# Exploring a minibinder for a Serratia prophage tail fiber protein

The target is the prophage tail fiber N-terminal domain-containing protein from Serratia marcescens.

Target sequence: MTLISGVLKGPYGDSRSGVTITMRSMKTSSTVLNLAKSQSVTDDAGRYSLNIEPGAYEVIVSVYGAQPERVGTIEVYTDSLPGTLNDFLRRPG

Starting minibinder: GKKKKMSKEEIAEELRRMFDEGGVTYDPNDPDFFAIVIKADLLYGDDIDDEDFTEAIKELVKKQ

All structures and binding effects here are model predictions, not experimental findings.

## 1. What does G22R/A35L do?

Prediction: Computed binding goes up. In the binder's first helix, G22 had no steady contact, whereas R22 forms a salt bridge with target E69 and hydrogen-bonds to the target's Q67 backbone. In the second helix, A35 reached only target V63; the larger leucine also covers V61, S62, P68 and E69. Charge pairing and fuller packing could both contribute. This variant becomes the baseline.

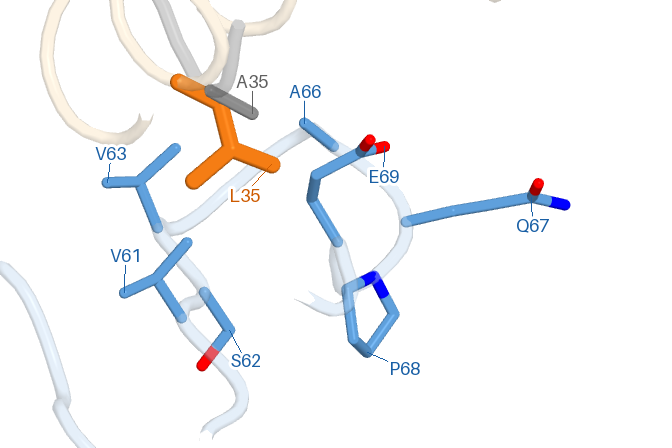
A35L near target V61, V63 and E69, with the old side chain gray, the new one orange and target residues blue. The close-ups each come from a single predicted structure, whose polar contacts are dashed; the text counts only contacts that most of the models share.

## 2. How does D41R/K58R fare?

Prediction: Predicted binding is essentially unchanged. On the second helix, R41 keeps the aspartate's hydrogen bond to the target's K9 backbone and adds one to G10. On the third, R58 rests against target Y12 as lysine did. The extra bond brings no clear benefit in this pairing, and the baseline stays.

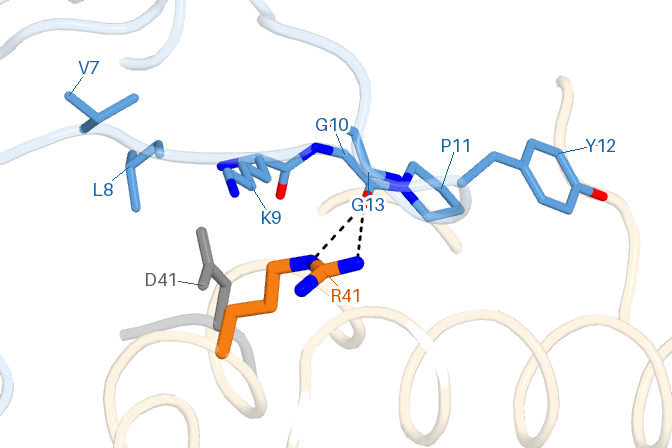
D41R beside target K9, G10 and P11.

## 3. What about D32A/F34A/D41R/T54V?

Prediction: The calculation favors this variant. R41 hydrogen-bonds to the backbone of target K9, G10 and P11, and its own backbone bonds to target N86. Earlier in that helix, position 32 remains marginal, while shrinking F34 trades target Y12 and S15 for P11. In the third helix, V54 meets target Y12 where threonine met P11.

Since D41R brought no gain alongside K58R, the smaller neighbors may help it settle against the loop. All four changes are carried forward.

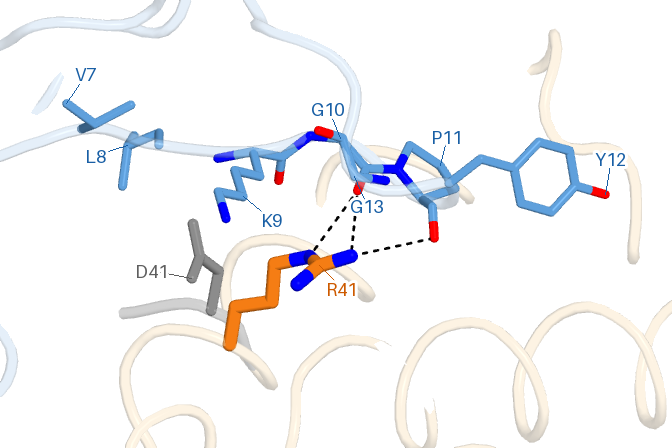
D41R along the target loop from K9 to G13.

## 4. What happens with R41V/K58F?

Prediction: Computed binding goes down. Valine has no side-chain hydrogen-bond donor, and it only grazes target K9 and N86, giving up the arginine's bonds. F58 also loses the lysine's contact with target Y12. Either loss could matter, and the baseline holds.

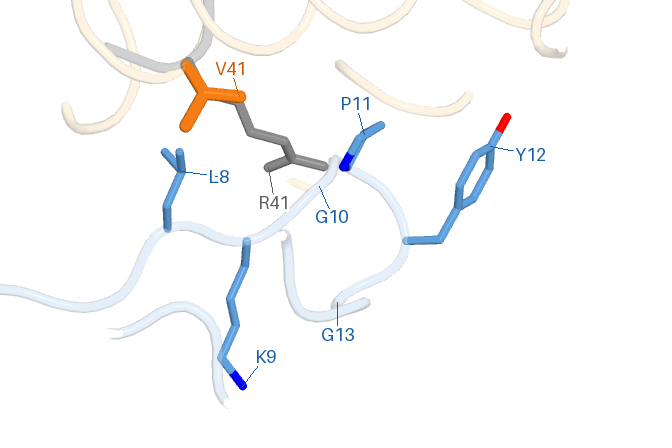
R41V next to target K9, G10 and P11.

## 5. What is the effect of L42I/V54L?

Prediction: The variant is strongly disfavored by the calculation. L42, on the second helix, fits among target L8, V71 and L85. Isoleucine, which branches closer to the backbone, misses V71, and neighboring R41 loses its bonds to target K9 and N86. L54 keeps the contact with target Y12, so a poorer fit at 42 seems the likelier cause. Neither change is kept.

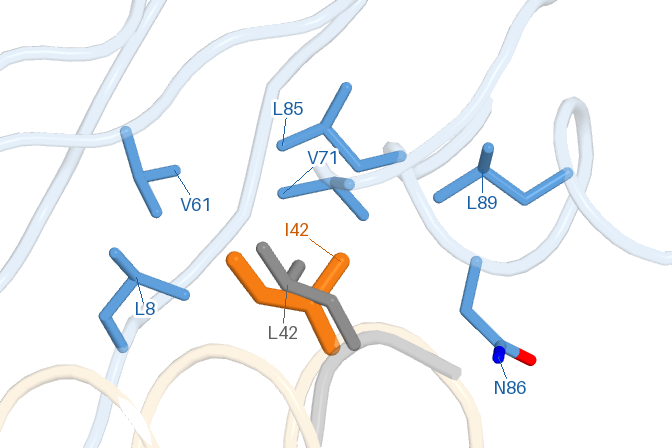
L42I among target L8, V71 and L85.

## 6. How does P31W/G45T/D50L/V61Q fare?

Prediction: Predicted binding is sharply reduced, and the model cannot place the binder reliably. In the baseline's second helix, P31 lies against target G65 and G45 skims N86; the binder's D50 and V61, in the third, are peripheral. Tryptophan may crowd the target loop, but without a trustworthy pose that is a guess. The baseline stands.

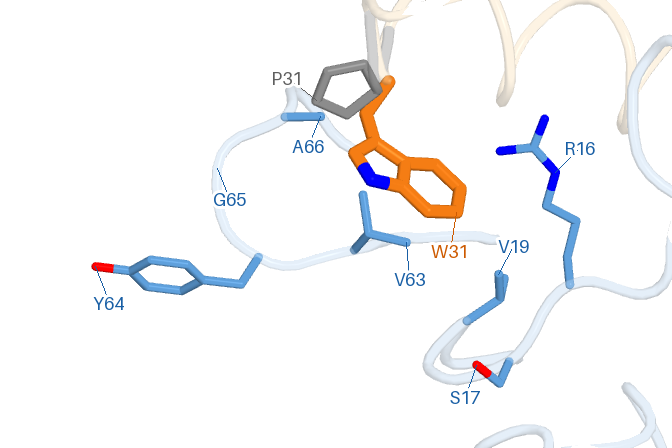
P31W near target V63, G65 and A66.

## 7. What does P28F/R41F/L42I/G45V do?

Prediction: These changes are predicted to weaken binding greatly. F28, in a binder loop, adds target P11 to its Y12 contact, and V45 packs against target N86. However, F41 replaces the arginine's hydrogen bonds with packing against target L8 and K9, and I42 again misses V71. Extra nonpolar contact apparently cannot compensate, and the variant is dropped.

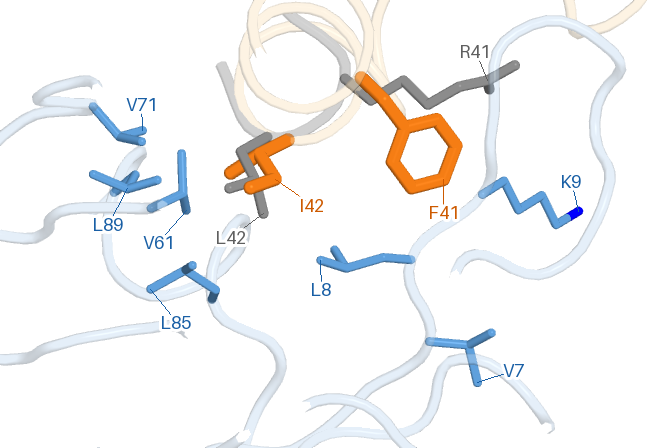
L42I and R41F near target L8, K9, V71 and L85.

## 8. What about K5S/E13A?

Prediction: Predicted binding is improved. Position 5 is in the binder's N-terminal tail and 13 in its first helix, and neither steadily touches the target before or after. Alanine suits helices, but the contacts do not explain the gain. Both changes join the baseline.

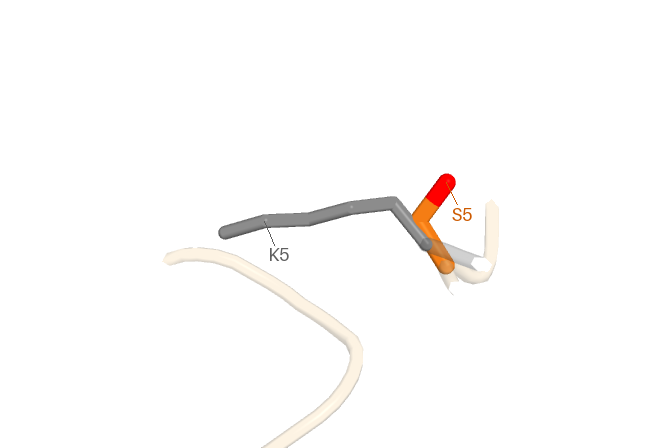
K5S, with no target residue close enough to draw.

## 9. What happens with L35N/R41E/L42D/V54N?

Prediction: Computed binding drops steeply, with no reliable pose. Polar side chains replace the binder's L35, L42 and V54, which packed against target V63, L85 and Y12 respectively, among others. Glutamate also cannot donate the hydrogen bonds that R41 did. Burying these polar and charged groups is probably costly, though no single change can be blamed. The baseline remains.

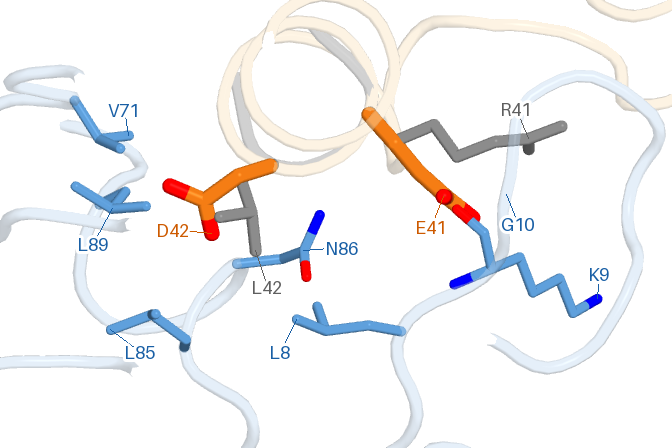
R41E and L42D, laid onto the baseline's pose, near target L8, K9 and L85.

## 10. What is the effect of R41I/L43I?

Prediction: The calculation heavily disfavors the pair. On the second helix, I43 touches target V71 just as leucine did. I41 merely brushes target K9, G10 and N86, without the arginine's hydrogen bonds. That echoes R41V and points to position 41 as the likely cause. Both changes are discarded.

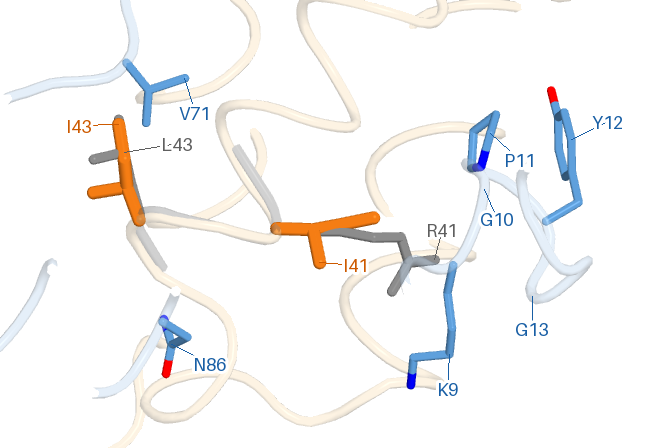
R41I and L43I near target K9, G10, V71 and N86.

## 11. How does P28I/L35I/I38V/D46A fare?

Prediction: Predicted binding is reduced. I28 keeps the proline's contacts with target P11 and Y12. Along the second helix, I35 swaps target P68 for A66, V38 retains L8 and V19 while adding V61, and A46 loses the aspartate's salt bridge with target R90. R41 also lets go of the target's P11 backbone. The lost polar contacts may outweigh the largely preserved packing. The baseline is retained.

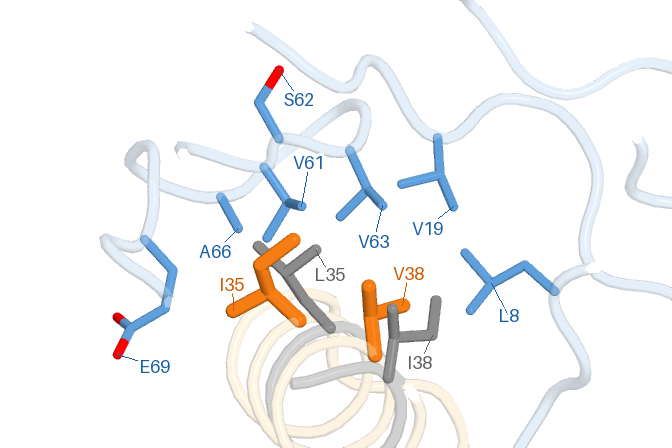
L35I and I38V near target L8, V19, V61 and V63.

## 12. What does P31Q/R41S/D46E/K58Y do?

Prediction: Computed binding falls a long way. Short S41 still bonds to the target's K9 backbone, but no longer to G10, P11 or N86. E46 loses target R90 despite keeping its charge, Y58 leaves target Y12, and Q31 shifts from target G65 to V63. The salt bridge from R22 to target E69 also disappears. The damage looks widespread, and nothing is kept.

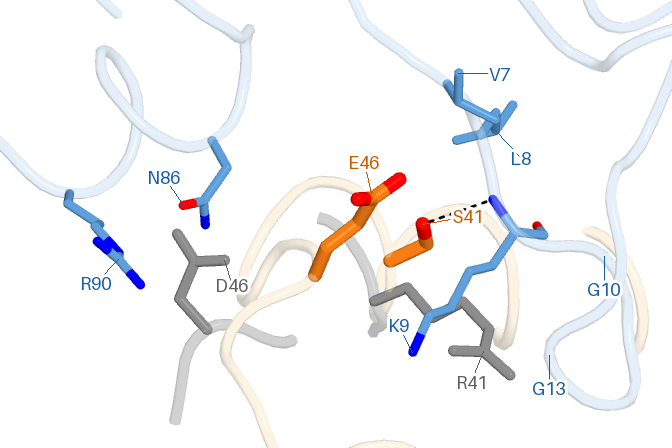
R41S and D46E near target K9, G10, N86 and R90.

## 13. What about P28R/L35A/V37F/D46Y?

Prediction: The variant is predicted to weaken binding substantially. Returning to A35 shrinks the leucine's broad footprint to target V63 alone, supporting the idea that bulk helps here. R28 loses target P11, and Y46 gives up target R90. F37, on the second helix, adds target G10 to the valine's P11 contact, evidently without making up the difference. The baseline stays.

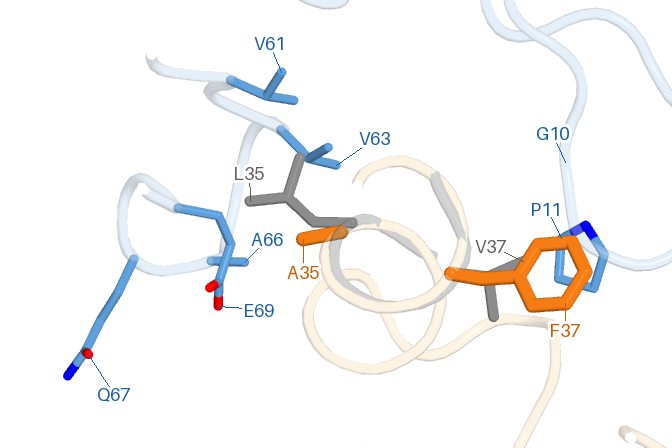
L35A and V37F near target G10, P11, V63 and E69.

## 14. What happens with K4G/F19L/N29D/V54L?

Prediction: This combination is favored by the calculation. Loop residue D29 accepts a hydrogen bond from target Y12, where asparagine had no steady contact. L54 extends the valine's packing from target Y12 to G13, although binder I57 and K58 lose Y12. Positions 4, in the tail, and 19, in the first helix, remain off the interface.

A better fit around the tyrosine is plausible, but V54L was also part of the disfavored variant 5, so context matters. All four changes enter the baseline.

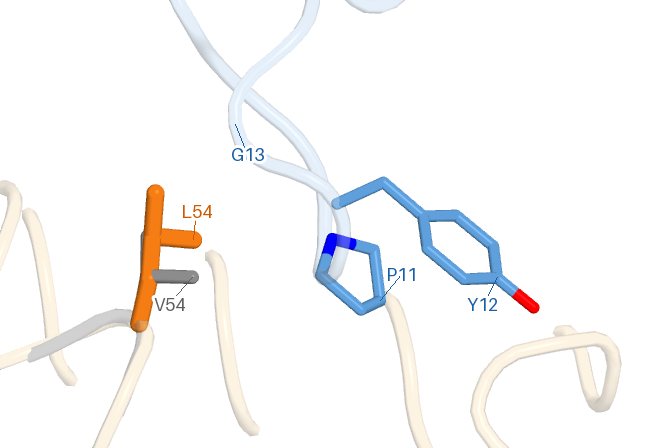
V54L beside target P11, Y12 and G13.

## 15. What is the effect of R41Q/L54V?

Prediction: Predicted binding is greatly reduced. Glutamine preserves the hydrogen bonds to target K9 and N86 but loses G10. V54 gives up target G13, and D29 no longer bonds to target Y12. Arginine's reach may matter, as may leucine's; the pair does not separate them. The baseline holds.

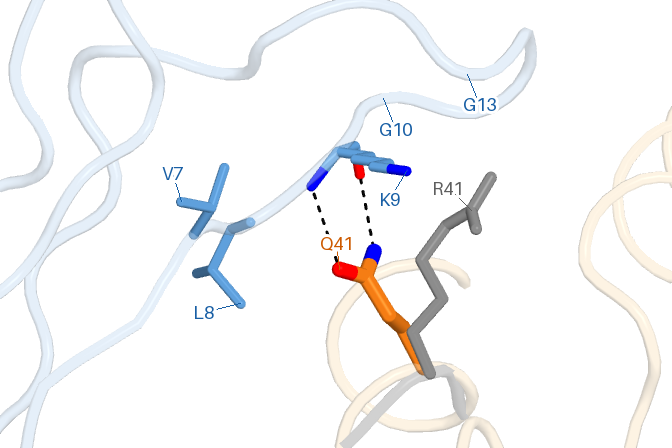
R41Q beside target L8, K9 and G10.

## 16. How does D29E/V37N/K39Q/L54P fare?

Prediction: Computed binding goes down markedly. On the second helix, neutral Q39 keeps the lysine's contacts with target R70 and V71 but loses its salt bridge with E69. N37 sets a polar group against target P11, and the longer E29 loses the bond to target Y12. P54 loses target G13 and may distort the third helix. Any of these could contribute, and none is carried forward.

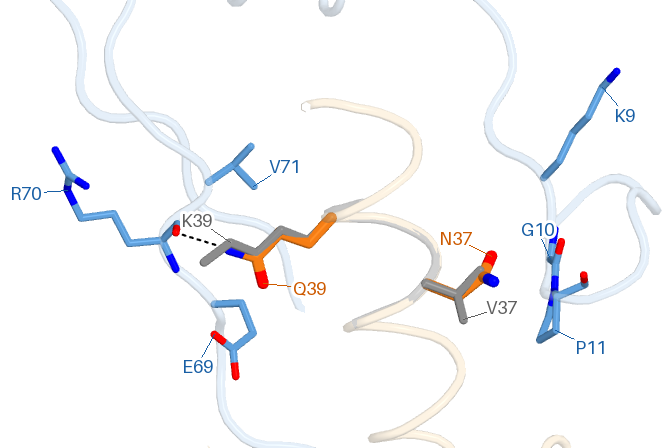
K39Q and V37N near target P11, E69 and V71.

## 17. What does P28E/I38V/L43Y/D50V do?

Prediction: The calculation strongly disfavors this variant. Y43 only skims target V71, where leucine packed, and V38 trades target V19 for L8. E28 gains a backbone hydrogen bond to target R16 but leaves Y12, as does neighboring D29. Position 50 stays at the fringe, near target K9. Looser contact with Y12 and V71 may explain the drop. The baseline is unchanged.

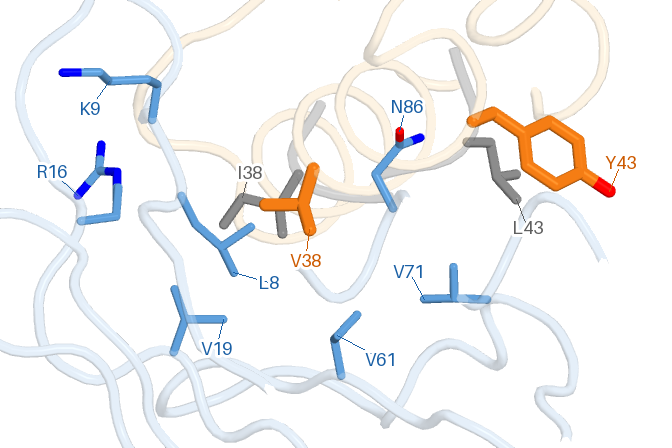
I38V and L43Y near target L8, V19 and V71.

## What does this target want from a binder?

The best design is variant 14, with a confidently modelled interface and predicted binding far better than the start. It carries K4G/K5S/E13A/F19L/G22R/N29D/D32A/F34A/A35L/D41R/T54L.

Final sequence: GKKGSMSKEEIAAELRRMLDERGVTYDPDDPAFALIVIKARLLYGDDIDDEDFLEAIKELVKKQ

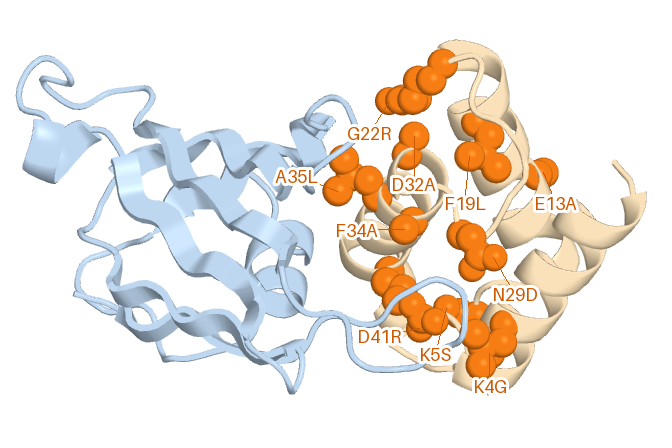
The final complex, with the target pale blue, the binder pale orange and side chains that differ from the start as orange spheres.

Changes always came in groups, so preferences at single positions are inferences. The predictions favor a second helix with well-fitted nonpolar side chains: L35 across target V61, V63 and P68, and L42 among target L8, V71 and L85. Binder V37, I38 and L43 add packing against target P11, V19 and V71 respectively.

They also favor long, positively charged side chains: R41 donating hydrogen bonds to the target's K9 and G10 backbone, and R22 and K39 pairing with target E69. Around target Y12, the favored arrangement is P28 and L54 for packing, with D29 as a short hydrogen-bond acceptor. Binder D46 is best left beside target R90.

The calculations argue against replacing R41 with nonpolar, acidic or shorter polar residues, putting isoleucine or aspartate at 42, shrinking L35, and placing polar groups at the nonpolar packing positions.